The target is endoribonuclease YoeB from Actinomycetota.

Target sequence: MRLDYADRELERKCTDERYMQRKLGAQVAKALKLRITELRYATEMADLLAGTGRWEELSGDLSGKWSARLTANWRLVVRPGEGEAHAVIVVEIVDYHRR

Starting minibinder sequence: SKAYKRAVLRRIKKIINEIQSSKAYKRIDRLVKSGKSSKLSDEELEFYRRFRLFVGLYKEMNDNTDEEEIESLLEQLKEAKKKAKALQ

The predicted pose of the binder on its target:
């Protein structure tokens, strides 16, 4: 799928290896590159379940979004893009333990 | 440990090589690369897409990759190998 981003900070974190390592640390950046690989190869959201990212479709207030594990505490959140193109929008990179 | 991770990564590479050497994979890959993917079943296309993903993930992994990621890839490739045999 094509990747789009909710904002330019997220785009830079996902596309600039030096920046992602500086902002997220080496371990989170390594996992993020694996998740990006999964997103790039997928043709629809359900294809993410075949990878190693522990992707899950979220429910409730987060319905329509999908989450993957980056580390024990960090998550990548995406949603399918609107329209006819097979696109996915990166919406958040979050530390699960932050309030 | 790094030694354990390297051992599992070697097993992963071995399985990748076995699948890439299979008659099923070579036939499917040839048809896709020649623009004839319409001759493939949905099952053959799914196998090909998943296998390409697994190779892509392997290329990003090393002995600093989280152990659970490496182990999960090994399990997916074991299933892909079974699928390759079933498609021959």
């Amino acid at each position: 799928m094509r990747l789009d981003y909710a904002d330019r900070e997220l785009e830079r974190k996902c596309t600039d290896e030096r920046y992602m390592q500086r902002k997220l640390g080496a371990q989170v950046a390594k996992a993020l590159k694996l998740r990006i690989t999964e997103l790039r190869y997928a043709t629809e959201m359900a294809d993410l379940l075949a990878g190693t990212g522990r992707w899950e479709e979220l429910s409730g207030d987060l319905s329509g979004k999908w989450s993957a594990r980056l580390t024990a505490n960090w998550r990548l959140v995406v949603r399918p893009g609107e329209g006819e193109a097979h696109a996915v929008i990166v919406v958040e990179i979050v530390d699960y333990h932050r309030r | 440990s790094k030694a354990y991770k390297r051992a599992v990564l070697r097993r992963i590479k071995k399985i990748i090589n076995e699948i890439q050497s299979s008659k099923a994979y070579k036939r499917i890959d040839r048809l896709v690369k020649s623009g004839k993917s319409s001759k493939l079943s949905d099952e053959e296309l799914e196998f090909y897409r998943r296998f390409r993903l697994f190779v892509g993930l392997y290329k990003e992994m090393n002995d600093n990759t989280d152990e659970e990621e490496i182990e999960s890839l090994l399990e997916q490739l074991k299933e892909a190998k079974k699928k390759a045999k079933a498609l021959q």

All structures and mutational effects described here were inferred from computational predictions, and none was measured.

The binder bearing L53V and E60D was predicted to engage the target far more tightly than the starting design, and it became the reference. Both mutations lay in binder helix 3. Leu53 had rested against target Thr37, Glu38 and Tyr41, whereas the shorter valine kept the latter two and exchanged Thr37 for Ala42. Binder position 60 traded a salt bridge with target Lys33 for a hydrogen bond to Thr37. Nearby, binder Arg49 gained contacts with target Thr43, Glu44 and Asp47, suggesting that the helix had settled differently.

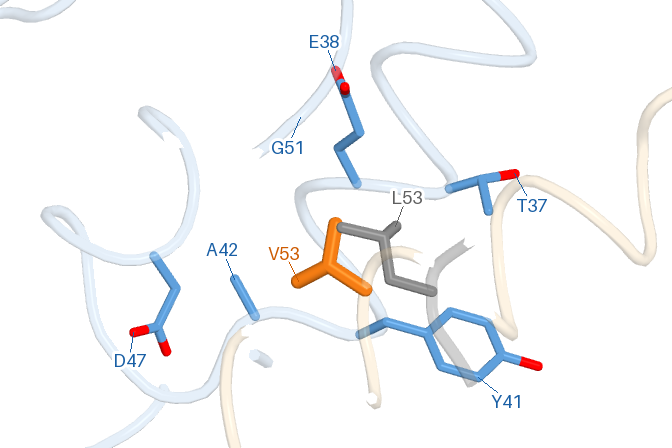
L53V beside target Thr37, Glu38, Tyr41 and Ala42, with the old side chain in gray, the new one in orange and target residues in blue. The close-ups each come from a single predicted structure, whose polar contacts are dashed; the description keeps to bonds found in a majority of the models.

The variant combining V53R and Q76W showed a loss of predicted affinity and was set aside. Binder Arg53 formed hydrogen bonds to the target backbone at Asp47 and Ala50, and Trp76, in helix 4, formed one at Gly51. However, position 53 left target Ala42, and binder Arg49 lost its salt bridge to Glu44. A long, charged side chain may have disturbed the fit that valine allowed, although the tryptophan could also have contributed.

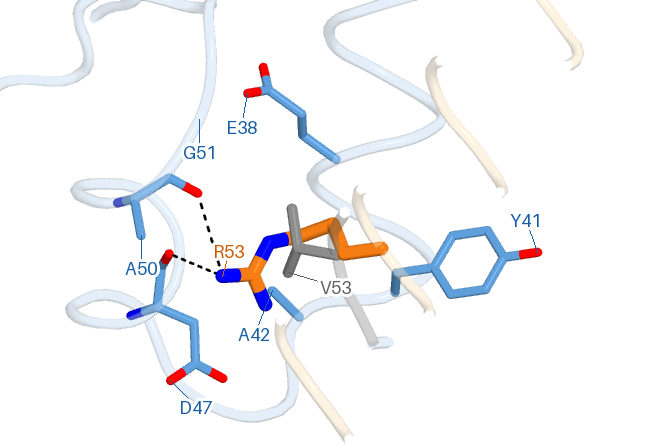
V53R among target Glu38, Tyr41, Ala42, Asp47 and Ala50.

D60E appeared to improve modelled binding and was carried forward. The restored glutamate, one methylene longer than aspartate, lay along target Lys33, Leu34 and Thr37 and recovered the salt bridge to Lys33. That extra reach probably explained the gain. The new reference differed from the start only by L53V, so the valine could now be credited with the earlier improvement.

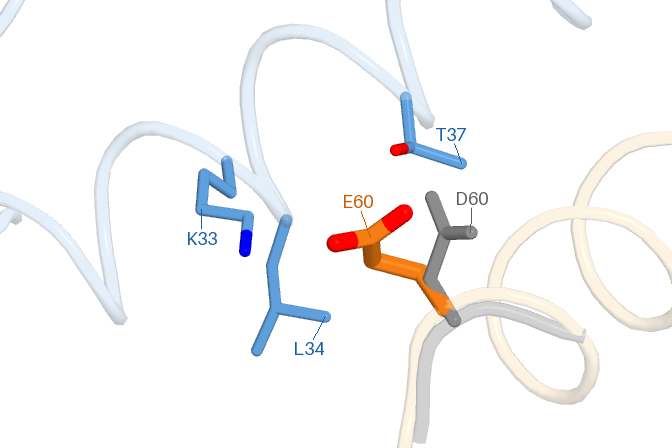
D60E beside target Lys33, Leu34 and Thr37.

Set against the reference, S72T with Q76Y produced a tie in predicted binding, and neither was retained. In binder helix 4, threonine met target Thr52 as serine had, while the tyrosine only grazed Ala50, Gly51 and Thr52. Binder Val53 lost its packing and Arg52 came against target Tyr41. The contacts did not explain why this exchange cost nothing.

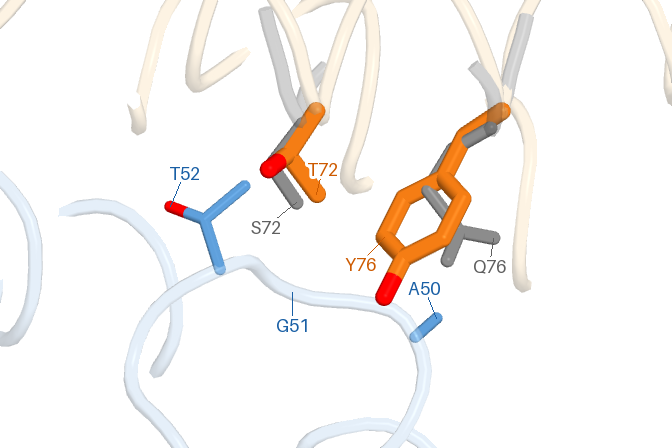
S72T and Q76Y near target Ala50, Gly51 and Thr52.

For E60D with M61F, the prediction was, in short, weaker binding, and the reference stood. Aspartate again gave up the salt bridge to target Lys33 in favor of a hydrogen bond to Thr37. In the binder loop after helix 3, Phe61 lay against target Leu34 just as methionine had. Since aspartate had already proved inferior in this setting, the loss needed no contribution from the aromatic ring.

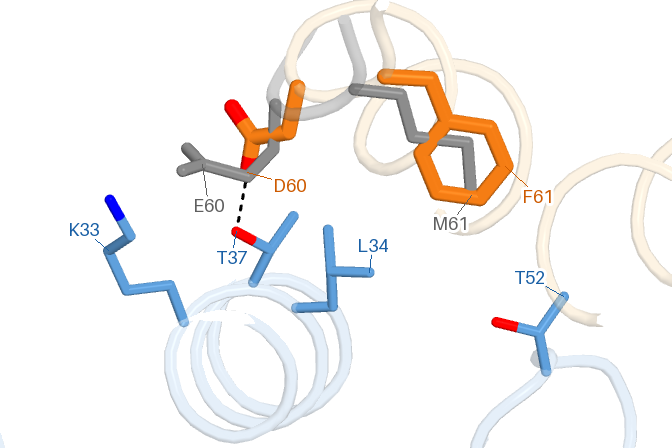
E60D and M61F with target Lys33, Leu34, Thr37 and Thr52.

Under L57V and D66M, computed binding was far worse, and both were discarded. Leu57, in binder helix 3, had spanned target Leu34 and Glu38, but valine reached only Glu38. In the binder loop, replacing Asp66 with uncharged methionine removed a salt bridge to target Lys30 and left only a glancing contact with Thr71. Binder Glu60 also parted from Lys33 and Leu34, and binder Asn64 lost its backbone hydrogen bond to Lys30. Losing both hydrophobic and polar contacts along one target helix plausibly accounted for the size of the effect.

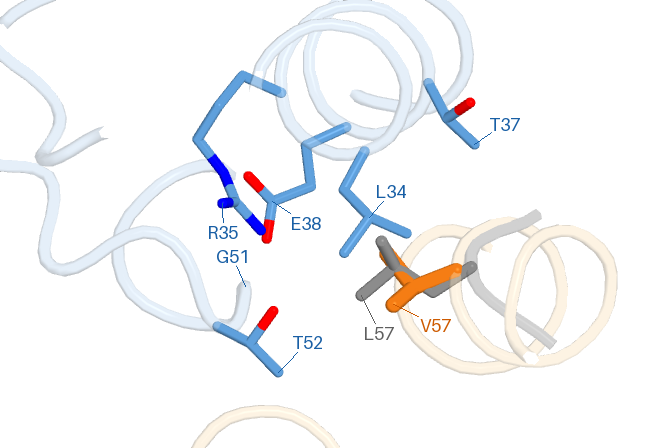
L57V facing target Leu34, Thr37, Glu38 and Gly51.

The binder bearing R49H and D66R was predicted to hold the target less tightly than the reference and was not kept. Arg49, in binder helix 3, had paired with target Glu44 and Asp47, whereas the shorter, largely neutral histidine touched only Thr43. Binder Arg66 found no lasting partner, having placed a positive charge where aspartate had complemented target Lys30. Each mutation removed ion pairing, so this variant could not separate their effects.

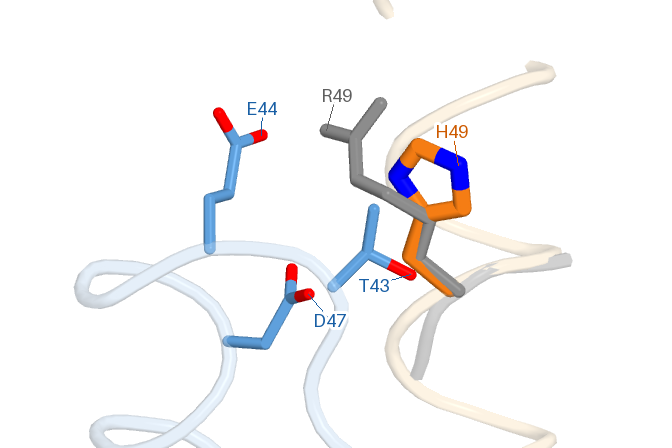
R49H beside target Thr43, Glu44 and Asp47.

Pairing R49H with L57S brought a large loss of predicted affinity, leaving the reference unchanged. Binder His49 again retained only target Thr43. Ser57 formed a hydrogen bond to target Glu38 but gave up leucine's packing against Leu34 and Glu38. Both variants that shortened position 57 had thus fared very poorly, which suggested a need for nonpolar bulk that a hydrogen bond could not replace.

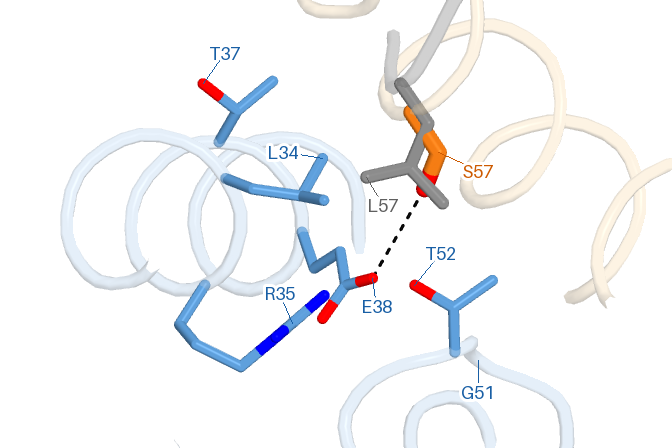
L57S facing target Leu34, Thr37, Glu38 and Gly51.

F54I with S72M appeared to strengthen modelled binding, and this variant became the reference. In binder helix 4, Met72 kept serine's contact with target Thr52 and extended to Arg54, whose aliphatic stem can accommodate a flexible nonpolar neighbor. In helix 3, binder Ile54 only brushed target Ala50, where phenylalanine had packed. Binder Leu57 added contacts with Thr37 and Gly51, and binder Arg50 bonded to the backbone of Ala46, although Glu60 lost its salt bridge to target Lys33. The gain might have come from methionine's reach, from closer seating after removal of the ring, or from both.

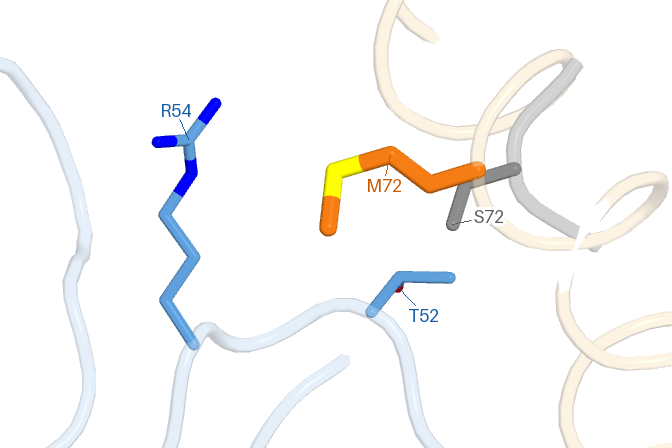
S72M beside target Thr52 and Arg54.

When V53N with E60H was compared with the reference, the predicted advantage lay heavily with the reference. Binder Val53 had fitted among target Glu38, Tyr41, Ala42 and Asp47, but asparagine kept only Tyr41. Binder position 60 moved from Leu34 to Thr37, and binder Arg50 and Arg52 lost hydrogen bonds to the target. An amide is costly to remove from water and probably suited valine's site poorly, though a contribution from the histidine could not be excluded.

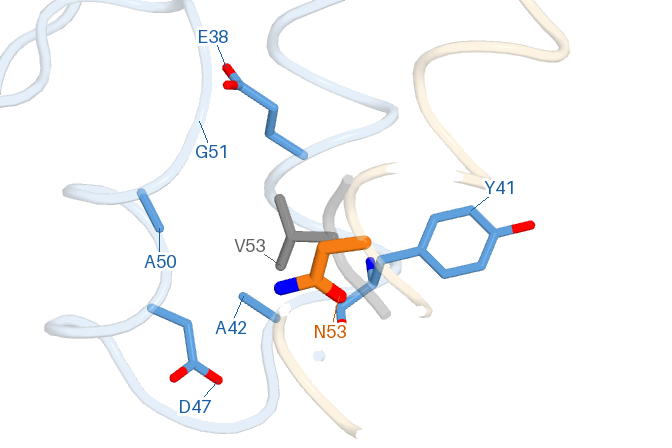
V53N among target Glu38, Tyr41, Ala42 and Asp47.

The verdict on E60A with E68D was no expected change in binding, and the pair was not adopted. Binder Ala60 touched target Thr37 in place of Leu34. In helix 4, the shorter Asp68 failed to maintain the salt bridge to target Arg54, suggesting that this ion pair added little. Glu60 had already lost its pairing with target Lys33 in this reference, which may explain why its charge was now dispensable.

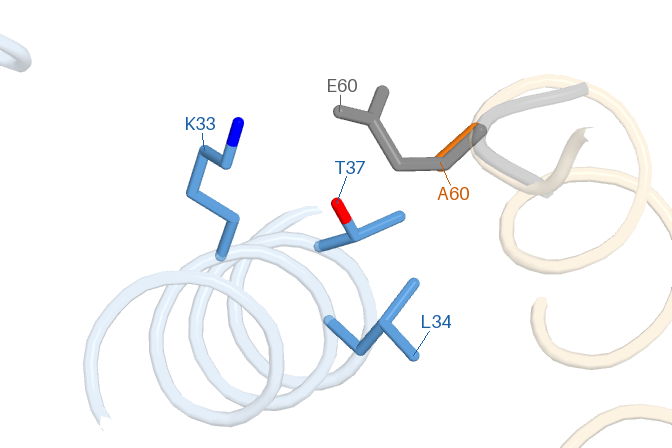
E60A near target Lys33, Leu34 and Thr37.

Under R52P and Q76R, predicted binding was essentially unaffected, and the reference was kept. Binder Pro52 lost arginine's hydrogen bond to target Thr43 and merely skimmed Tyr41. Proline usually strains a helix, and the contacts did not show why helix 3 tolerated it. Binder Arg76 preserved glutamine's hydrogen bonds to the target backbone at Leu49 and Gly51, consistent with either side chain serving as a donor.

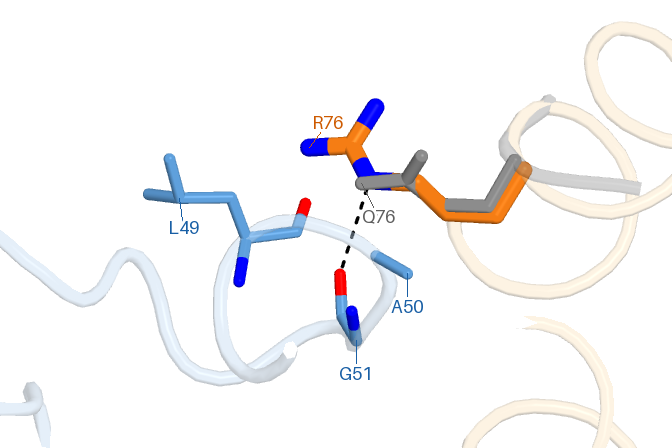
Q76R beside target Leu49, Ala50 and Gly51.

The binder bearing R49H alone was predicted to engage the target about as tightly as the reference, which remained in place. Histidine stayed against target Thr43 but gave up the salt bridges to Glu44 and Asp47. Such ion pairs often yield little net benefit because water competes for both partners. By inference, the earlier losses involving R49H owed more to D66R and L57S, although those variants had been built on a different reference.

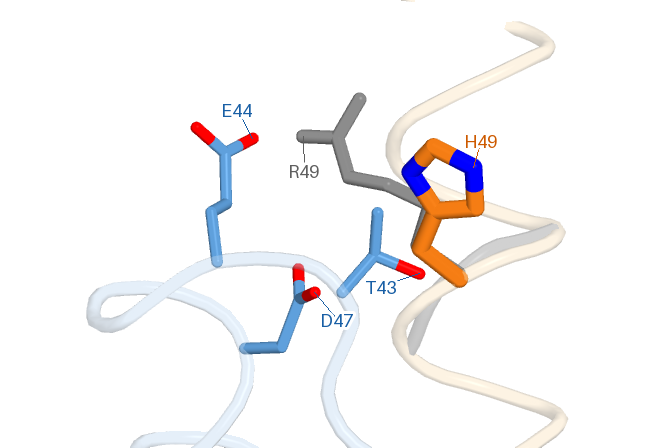
R49H with target Thr43, Glu44 and Asp47.

The variant combining I54L and G56A reached parity in predicted affinity and was not carried forward. Like isoleucine, binder Leu54 scarcely reached target Ala50. The methyl group of Ala56, also in helix 3, made firmer contact with target Tyr41 than glycine had. Any benefit may have been offset elsewhere, as binder Arg52, Leu57 and Leu73 lost contacts with target Thr43, Thr37 and Thr52, respectively.

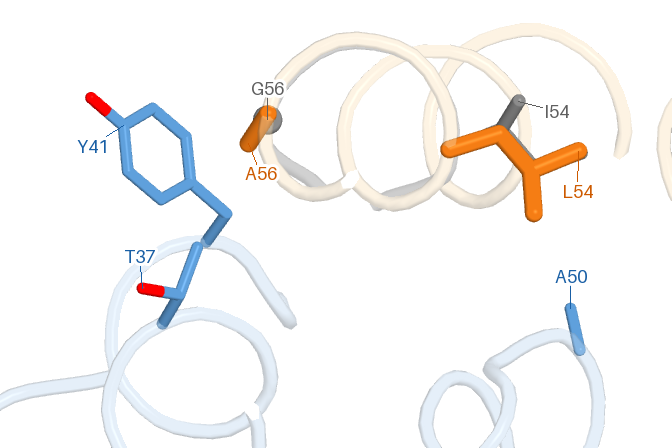
I54L and G56A near target Thr37, Tyr41 and Ala50.

E60Q appeared to have no appreciable effect on modelled binding, so glutamate stayed. The neutral amide lay against target Thr37 instead of Leu34, and binder Arg52 gained a hydrogen bond to the backbone of Tyr41. This single mutation supported the view that the charge at position 60 mattered little once it no longer paired with target Lys33.

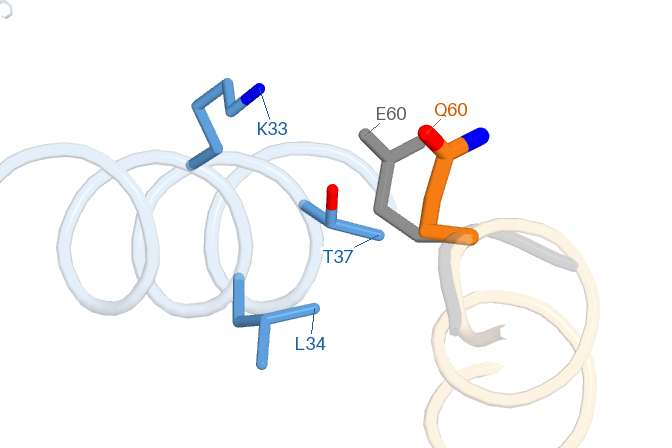
E60Q beside target Lys33, Leu34 and Thr37.

R49K with N64I drew level with the reference in predicted binding and did not replace it. Binder Lys49 kept the contact with target Thr43 and the salt bridge to Glu44, while losing Asp47. In the binder loop, Ile64 retained the hydrogen bond to target Lys30, as would be expected of an interaction made through the backbone.

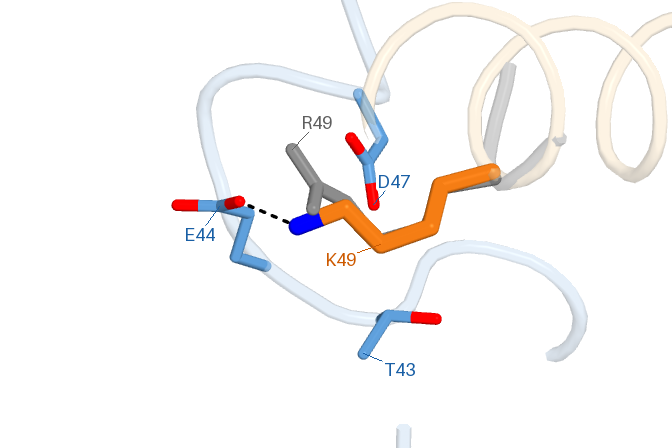
R49K beside target Thr43, Glu44 and Asp47.

The best design overall carried L53V, F54I and S72M. It was predicted to bind far better than the start, with a confidently modelled interface.

Final sequence: SKAYKRAVLRRIKKIINEIQSSKAYKRIDRLVKSGKSSKLSDEELEFYRRFRVIVGLYKEMNDNTDEEEIEMLLEQLKEAKKKAKALQ

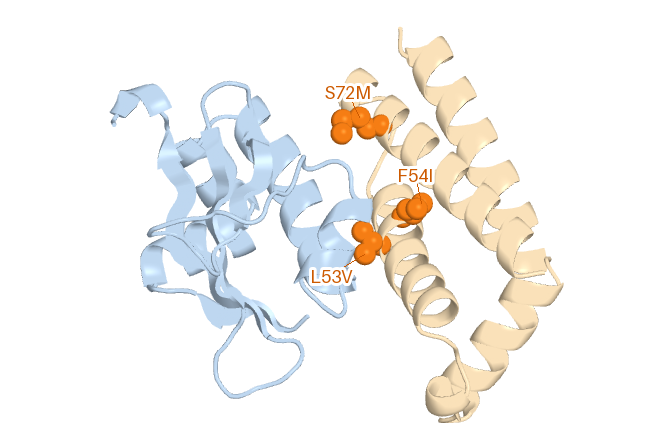
The final complex, with the target in pale blue, the binder in pale orange and the side chains introduced by L53V, F54I and S72M as orange spheres.

Taken together, the predictions favored a binder anchored by closely fitting nonpolar side chains on helix 3. Position 53 was best served by a compact valine against target Glu38, Tyr41 and Ala42, and position 57 by a leucine long enough to reach Leu34. Methionine at 72, lying on target Thr52 and Arg54, was favored jointly with an aliphatic residue at binder position 54. An acidic residue at 66, opposite target Lys30, seemed worth preserving, although it was never changed alone. At 60, glutamate was preferred to aspartate where it could reach target Lys33, and neutral residues served equally well where it did not.

Binder positions 49, 52, 56, 64, 68 and 76 each tolerated substitution, in several cases despite losing a salt bridge or hydrogen bond. The predictions disfavored variants that placed a polar or long charged residue at 53, shortened Leu57 or removed the acid at 66, even when new hydrogen bonds formed in return.